# Redesigning a Helical Binder Against the Thioesterase YigI

The surface covered here has three parts: a helix near the start of the target chain, a loop with two neighboring prolines, and a tail rich in leucine and proline. The target is YigI, a medium/long-chain acyl-CoA thioesterase from Pseudomonadota. The binder is a small helical protein of 87 residues. Structures and binding effects alike were computed, not measured, so any of them could be wrong.

Target sequence: MNDDIAARALVERVTSSPGYTSAVGTQVALVERGSVHLRLARRPDLLQFNGHFHGGVIAGLADHAAGAAVTTALPPGRIAVTVDLHVNYLSPASGEAIVAKARAVRMGASICVASVEVMTTADGQEQLAAIATATLRAVDLPPLQPG

Starting binder sequence: MSKRELYRKLLDVALELAEEQGVSKEDVGLAYQLGAGRTPEEAYRYIKNALGDKAEAAIAILAEAARRMREEGVDVESLSFSALLRR

Predicted structure:
């Protein structure tokens, strides 16, 4: 839908802006109203000593995806900021990439809630590595950096 | 028409115009996001800062969309940045 085009433009611009998400190489895979998938390809500097994706990297991707998913469901000119993020690490995250699949679960007047599944991908297959729940609040979209 | 519906209609018309005129839908979508909920002056600053040389084309598309809506009898003056969109 057309809302998805505007929402994707915003999510893409924020994700590619200079900072953490551009530095780690986060890519936007899907944007629909209330649903965002973000992908992060394997790199040595994203791994813990045993070769699995670092738990902080997984949490960062889940946090970003949750914020993006809620943002796509907010009125225009608003963006979500995370108040609370709870992550359960279910299995080691190995493979070519991790994909955080976030869905806005509730759009309340003060508080929004998102759920996230973080998948590893290997050989065209996905395995669940973590789940997360996020509580978020809407704020006015701040000025964006030039693209 | 509720305010939410008004903003959605603006975006729908603007994206059709963007396609017809070869203006980036991404640029128009960003301008829409940056303008919503702001005064005309803030909207312009935010859009210009984010889009640089592409800002005027994106704003022109939104303004044309608003003009079409007025011709159809839609009251666009409740858009927060409507003065920016009067041309």
């Amino acid at each position: 839908m057309n809302d998805d085009i505007a929402a994707r433009a915003l999510v893409e611009r924020v994700t590619s802006s200079p900072g953490y998400t551009s530095a780690v190489g986060t890519q936007v895979a899907l944007v629909e109203r209330g649903s965002v998938h973000l992908r992060l390809a394997r790199r040595p500097d994203l791994l813990q000593f045993n070769g699995h994706f670092h738990g902080g990297v997984i949490a960062g991707l889940a946090d970003h995806a949750a914020g993006a998913a809620v943002t796509t469901a907010l009125p225009p000119g608003r963006i979500a900021v995370t108040v609370d993020l709870h992550v359960n690490y279910l299995s080691p995250a190995s493979g070519e990439a991790i994909v955080a699949k976030a869905r806005a679960v509730r759009m309340g007047a003060s508080i929004c809630v998102a759920s996230v599944e973080v998948m590893t991908t290997a050989d065209g297959q996905e395995q669940l590595a973590a789940i997360a729940t996020a509580t978020l609040r809407a704020v006015d979209l701040p000025p964006l950096q030039p693209g | 028409m509720s305010k939410r519906e008004l903003y959605r209609k603006l975006l729908d018309v603007a994206l059709e115009l963007a396609e017809e005129q070869g203006v980036s839908k991404e640029d128009v979508g960003l301008a829409y996001q940056l303008g919503a909920g702001r005064t005309p002056e803030e909207a312009y600053r935010y859009i210009k800062n984010a889009l640089g040389d592409k800002a005027e084309a994106a704003i022109a598309i939104l303004a044309e969309a608003a003009r079409r809506m007025r011709e159809e009898g839609v009251d666009v003056e409740s858009l927060s940045f409507s003065a920016l969109l009067r041309r």

In the starting model, the binder's first helix ran along the target's N-terminal helix. There L11 and L15 met A6, N2 and I5, D12 hydrogen-bonded to N2, and R8 paired with D3. The binder's second helix brought L30 to A9, L10 and R13, while Y32 and Q33 reached P76 in the proline loop. L34, R38, Y46 and N49 faced the target's tail, around L141 to L144.

Each variant below was compared with the running best, meaning the best design found up to that point.

## 1. E to D at position 26, Y to F at position 32

Both mutations fell in the binder's second helix. E26 rested against the target's A9, and Y32 set its ring against P76. The first change shortened an acidic side chain; the second removed only a hydroxyl.

According to the structural model, the pair decreased binding to the target by a wide margin. The variant had no reliable predicted pose, so its new contacts could not be read. Both residues touched the target, and the pair does not show which change mattered more. The starting design remained the running best.

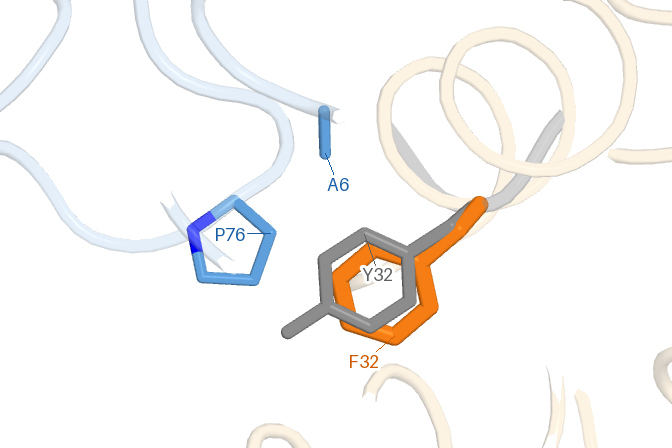
Y to F at position 32, with the variant laid onto the earlier design's pose near A6 and P76; the old side chain is gray, the new one orange and the target blue. Here and below, any dashes link polar atoms that lie close in one sampled model; the description keeps to bonds found in a majority of the models.

## 2. R to N at position 8

R8, in the first helix, formed a salt bridge with the target's D3 but also sat close to R33, which carries the same positive charge. The mutation put a neutral, shorter side chain there.

Bottom line on R to N at position 8: improved predicted binding. N8 made no lasting contact with the target, so the salt bridge was gone. Relief from the repulsion by R33 may have been worth more than the lost pairing. N8 was carried forward in the new running best.

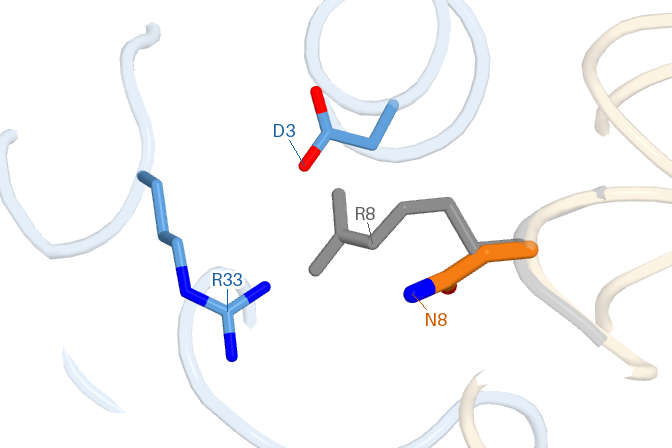
R to N at position 8, shown with D3 and R33 of the target.

## 3. K to L at position 25, Y to Q at position 46

K25, in the second helix, lay against the target's I5. Y46, in the third helix, lay against P142 and P143 in the tail. One mutation swapped a charge for a greasy side chain, and the other swapped an aromatic ring for a polar amide.

Binding outlook for the pair: likely negative. L25 still met I5, but Q46 kept only P143, and the binder's L30 lost its contact with A9. Losing the ring at position 46 may have weakened the hold on the prolines, though the two mutations were not separated. The running best was unchanged.

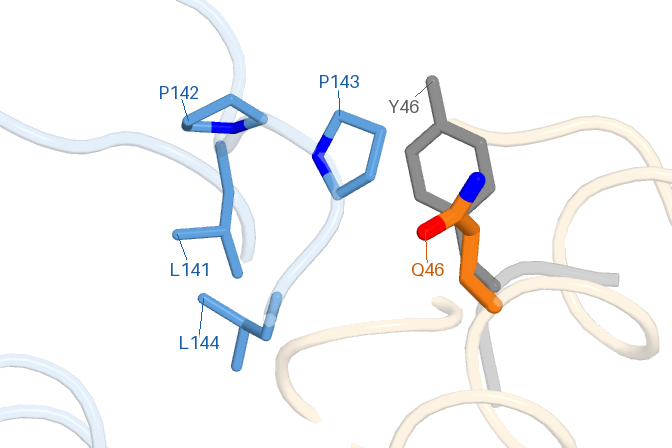
Y to Q at position 46, shown with L141, P142, P143 and L144 of the target.

## 4. Q to I at position 33

Q33, in the second helix, touched the target's L10 and P76. It also hydrogen-bonded to G77 twice over: backbone to backbone, and from its side chain to the G77 backbone. Isoleucine is greasy and cannot make the side-chain bond.

Basically, Q to I at position 33 pushed predicted binding downward. I33 packed on A6 and L10 and kept the backbone pairing, but lost P76 and the side-chain hydrogen bond. Nearby, L30 let go of R13 and L34 of L141. The missing polar group is a likely part of the cause. Q33 stayed in the running best.

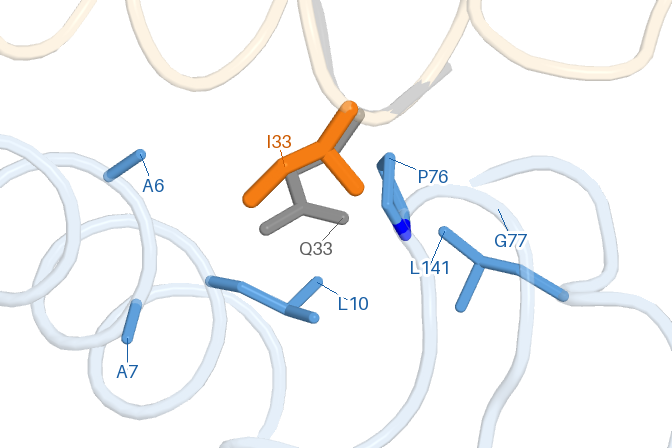
Q to I at position 33, shown with A6, A7, L10, P76, G77 and L141 of the target.

## 5. S to V at position 80

S80 sat in the fifth helix, away from the interface, with no lasting contact to the target. The mutation replaced a small polar side chain with a greasy, branched one.

According to the structural model, S to V at position 80 increased binding to the target. V80 did not touch the target either. Elsewhere, Q33 gained contact with A6 while E26 lost A9. These small shifts do not explain the gain, and its cause remains open. V80 joined N8 in the running best.

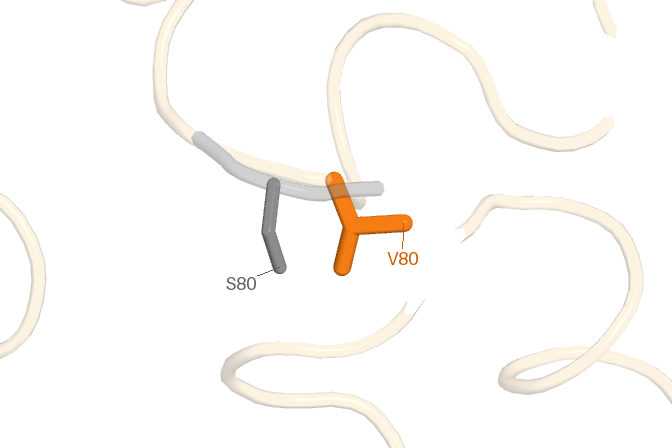
S to V at position 80, where no target residue is close enough to be drawn.

## 6. R to Y at position 38, L to F at position 51

R38, in the loop after the second helix, used its side chain to hydrogen-bond to the backbone of the target's L141. L51, in the third helix, only grazed R13. Both mutations introduced aromatic rings.

Bottom line on the pair: much poorer predicted binding. Y38 kept a hydrogen bond to the L141 backbone, F51 made no steady contact, and the binder's L34 lost its packing on L141. So few changes hardly account for so large a drop, and the pair hides which mutation was responsible. The running best stood.

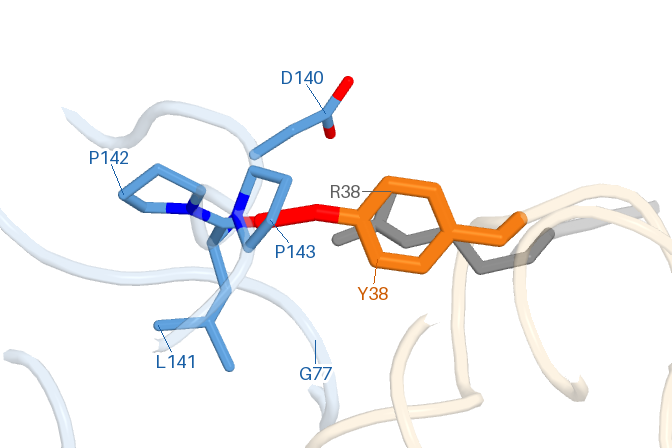
R to Y at position 38, shown with G77, D140, L141, P142 and P143 of the target.

## 7. Q to T at position 33, A to K at position 50

Q33 now touched A6, L10 and P76 and held both hydrogen bonds to G77. A50, in the third helix, offered its backbone to R13 and to the backbone of G147. The mutations shortened the first side chain and put a long, positive one at the second position.

Binding outlook for the pair: strongly negative, as predicted. No trustworthy pose emerged, so the new contacts are unknown. A lysine close to the target's R13 could bring like charges together, but threonine's shorter reach was tested at the same time. Neither mutation was kept.

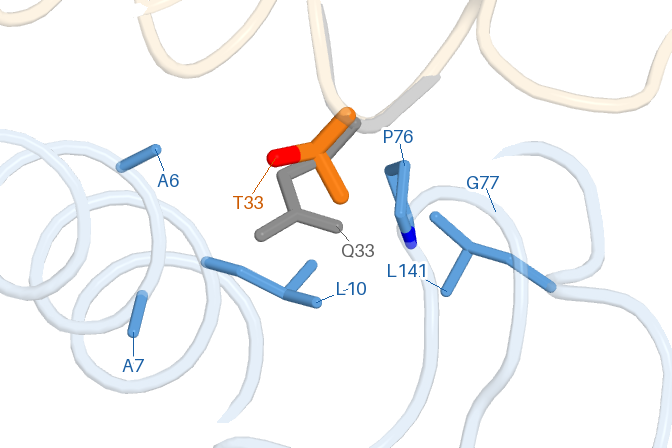
Q to T at position 33, with the variant laid onto the earlier design's pose near A6, A7, L10, P76, G77 and L141.

## 8. Y to N at position 32

Here position 32 changed alone. Y32 packed its ring on the target's P76; asparagine is smaller, polar and has no ring.

Basically, Y to N at position 32 pushed predicted binding sharply downward. The model could not place this variant with confidence. The likely reason is the loss of a broad aromatic surface against proline. Y32 remained in the running best.

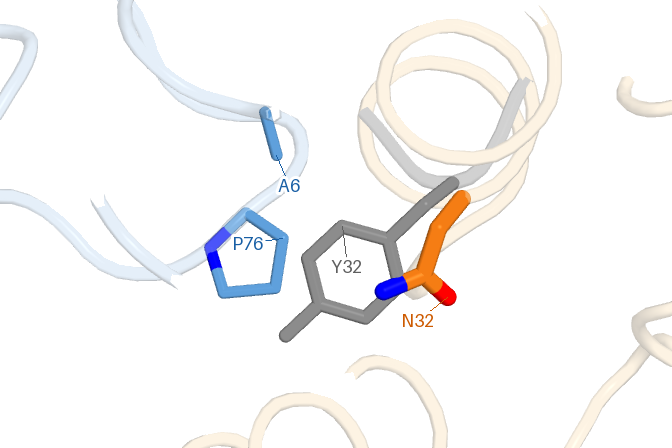
Y to N at position 32, with the variant laid onto the earlier design's pose near A6 and P76.

## 9. A to L at position 36

A36, in the loop after the second helix, made a small contact with the target's P76. Leucine offered more greasy surface at the same spot.

According to the structural model, A to L at position 36 strongly decreased binding to the target. L36 still met P76, and E26 regained A9, but Q33 lost A6, L10 and its backbone hydrogen bond with G77. The extra bulk probably disturbed how the neighboring helix sat. A36 was retained.

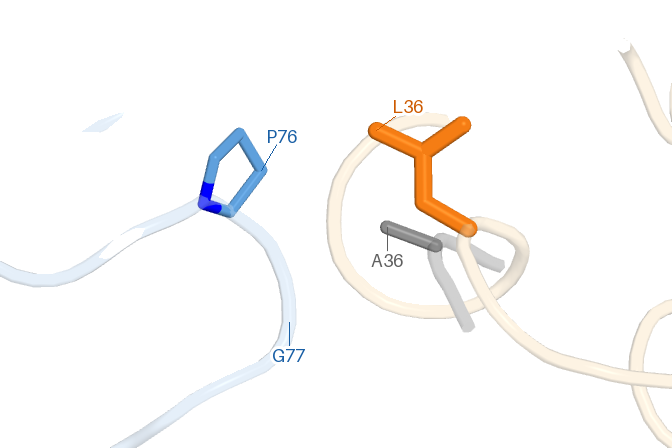
A to L at position 36, shown with P76 and G77 of the target.

## 10. R to D at position 4, L to F at position 30

R4, in the first helix, hydrogen-bonded through its side chain to the backbone of the target's A73 and packed on P75, despite lying near the like-charged R33. L30, in the second helix, nestled among A9, L10 and R13. The mutations reversed a charge and enlarged a greasy side chain.

Bottom line on the pair: far poorer predicted binding. No dependable pose was available. Phenylalanine may have been too large for the space leucine filled, but the R4 change could equally be to blame. The running best did not move.

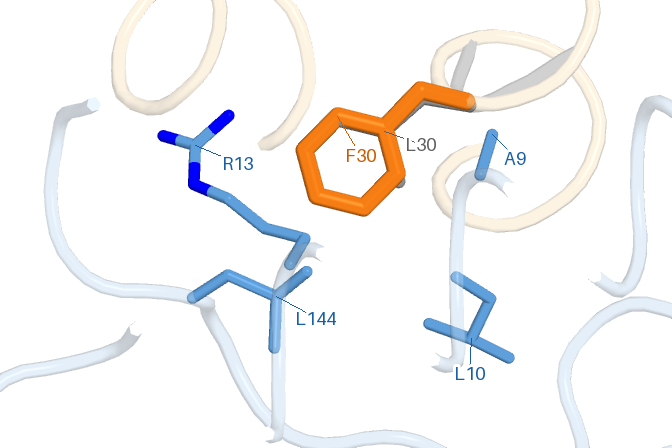
L to F at position 30, with the variant laid onto the earlier design's pose near A9, L10, R13 and L144.

## 11. Y to L at position 32

Position 32 was tested again, with Y32 still resting on the target's P76. Leucine is greasy, like part of tyrosine, but has neither ring nor hydroxyl.

Binding outlook for Y to L at position 32: very likely negative. The predicted pose was again too uncertain to read. Greasiness alone apparently could not replace tyrosine here. Y32 stayed.

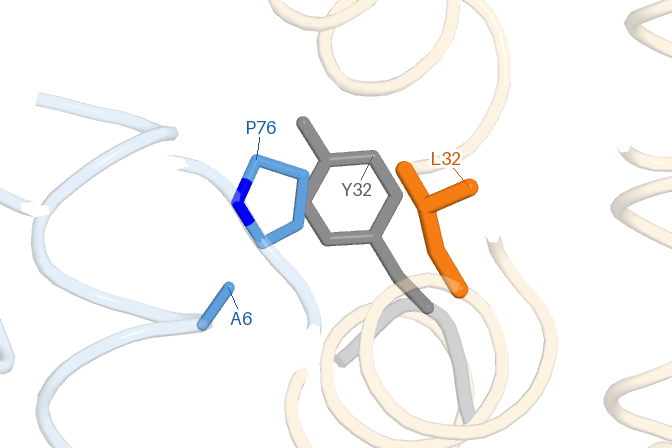
Y to L at position 32, with the variant laid onto the earlier design's pose near A6 and P76.

## 12. K to R at position 25

K25 lay along the target's I5. Arginine keeps the positive charge but carries a larger, flatter end group.

Basically, K to R at position 25 pushed predicted binding far downward. The variant lacked a reliable pose. With the charge preserved and only one contact known beforehand, the size of the drop is not explained. K25 was kept.

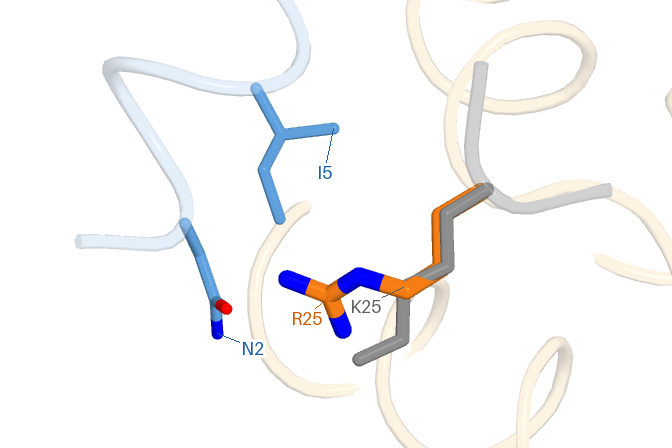
K to R at position 25, with the variant laid onto the earlier design's pose near N2 and I5.

## 13. R to E at position 4, Y to R at position 7

R4 held the backbone of the target's A73 and packed on P75, close to R33. One turn along the first helix, Y7 packed on P76. The mutations made position 4 acidic and replaced the ring at position 7 with a charged chain.

According to the structural model, the pair decreased binding to the target. E4 formed a salt bridge with R33, and R7 still met P76, but the contacts with A73 and P75 were gone. The new salt bridge seemingly did not make up for the other changes. Neither mutation was carried forward.

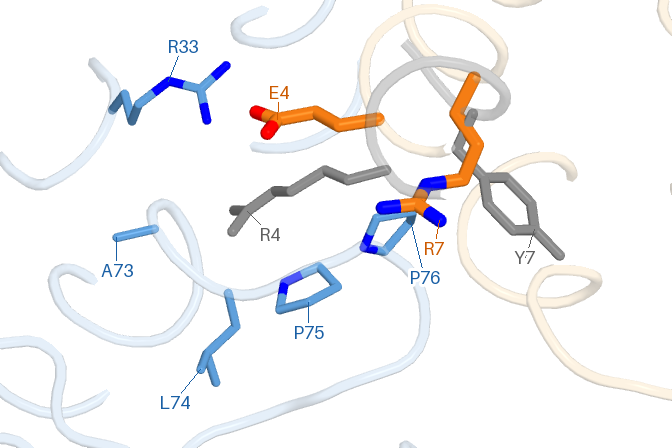
R to E at position 4 and Y to R at position 7, shown with R33, A73, L74, P75 and P76 of the target.

## 14. Y to F at position 7

Y7 was changed alone, again from its place on the target's P76. Phenylalanine keeps the ring and drops the hydroxyl.

Bottom line on Y to F at position 7: much poorer predicted binding. No firm pose was predicted. The hydroxyl had no listed partner on the target, so the known contacts do not explain the loss. Y7 stayed in the running best.

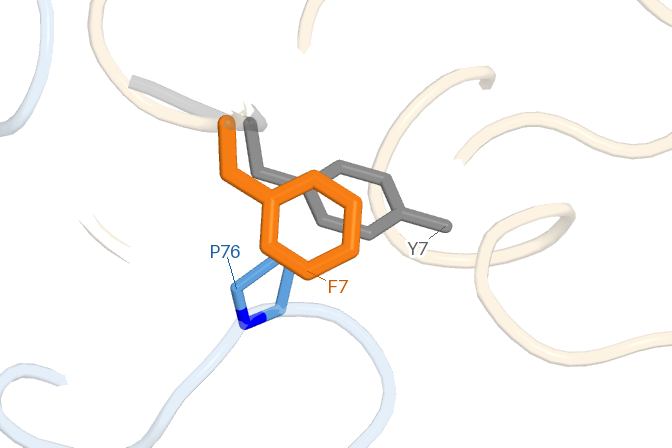
Y to F at position 7, with the variant laid onto the earlier design's pose near P76.

## 15. R to I at position 38, N to L at position 49

The side chains of R38 and N49 hydrogen-bonded to the target's backbone, at L141 and L144 respectively. Both replacements were greasy and could form no such bonds.

Binding outlook for the pair: strongly negative, by prediction. I38 only brushed G77, while L49 packed on L144. Y46 gained L141 and a hydrogen bond to the P142 backbone, and L11 gained N2. Against that, Q33 lost P76, and L34 lost both L141 and L144. Giving up two polar side chains at the tail is a plausible cause. The running best was unchanged.

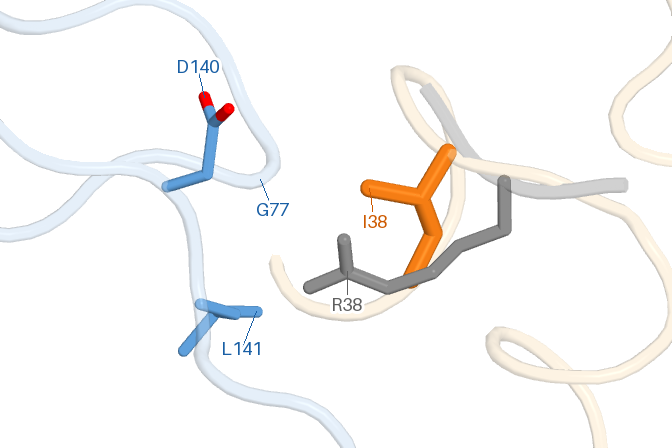
R to I at position 38, shown with G77, D140 and L141 of the target.

## 16. R to D at position 38

This variant changed R38 alone, replacing its long, positive side chain with a short, negative one.

Basically, R to D at position 38 pushed predicted binding steeply downward. D38 made no steady contact. Y46 again turned to the tail, meeting L141, L144 and the P142 backbone, while Q33 lost P76 and L34 lost L141 and L144. Aspartate was probably too short to do arginine's job. R38 was retained.

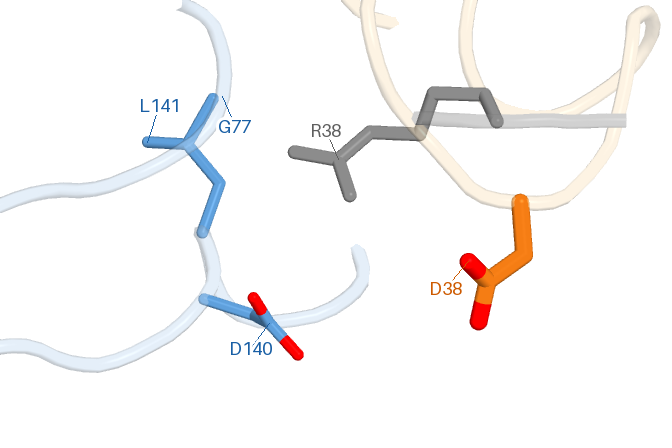
R to D at position 38, shown with G77, D140 and L141 of the target.

## 17. N to E at position 8, L to V at position 34

N8 had no lasting contact with the target, though R33 lay nearby. L34, in the second helix, packed on L141 and L144. The mutations added a negative charge at one position and trimmed a greasy side chain at the other.

According to the structural model, the pair increased binding to the target. E8 formed a salt bridge with R33, and V34 kept both leucine contacts. Some contacts were lost: Q33 with P76, N49 with the L144 backbone, and A50 with G147. Opposite charges at position 8 offer a likely reason, but the share due to V34 is unknown. Both mutations entered the running best.

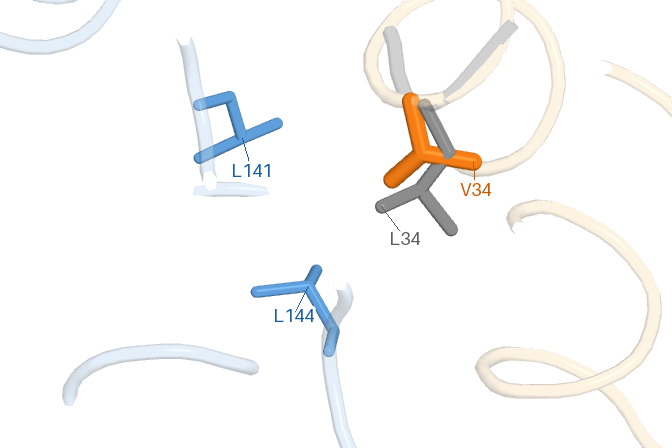
L to V at position 34, shown with L141 and L144 of the target.

## The final design

The last running best was also the best overall, and was predicted to bind far better than the starting design. It differed at three positions: R8 became E, L34 became V and S80 became V.

Final binder sequence: MSKRELYEKLLDVALELAEEQGVSKEDVGLAYQVGAGRTPEEAYRYIKNALGDKAEAAIAILAEAARRMREEGVDVESLVFSALLRR

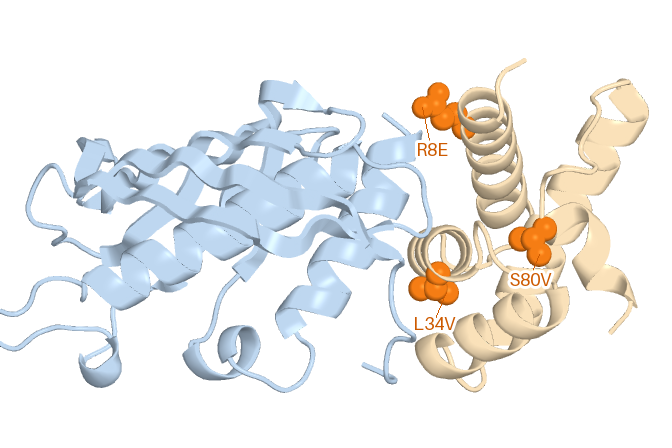
The whole final complex, with the target in pale blue, the binder in pale orange and the side chains that differ from the start as orange spheres.

## What this target wants from a binder

Near the target's R33, the predictions favor a binder side chain without positive charge. At position 8, neutral asparagine beat arginine, and glutamate was better still, though it arrived together with V34. Charge alone is not enough: E4 also paired with R33, in a pair that lost ground.

The proline loop favors tyrosine at positions 7 and 32. Phenylalanine at 7, and asparagine or leucine at 32, each did badly alone; phenylalanine at 32 failed only in company. Position 33 favors glutamine, whose side chain can be both polar and long, and position 36 favors a small residue.

At the tail, arginine suits position 38. Aspartate failed there alone, while tyrosine and isoleucine failed in pairs. Position 34 needs a compact greasy side chain, and valine was compatible with a gain. On the target's first helix, lysine at position 25 is best left alone, since even arginine was predicted to be much worse. Leucine at position 30 fits well, but its one replacement was tested only in a pair.

The main things to avoid are positive charge at position 8, added bulk at position 36 and the loss of either tyrosine. The benefit of V80, far from the interface, is a reminder that contacts do not explain every prediction.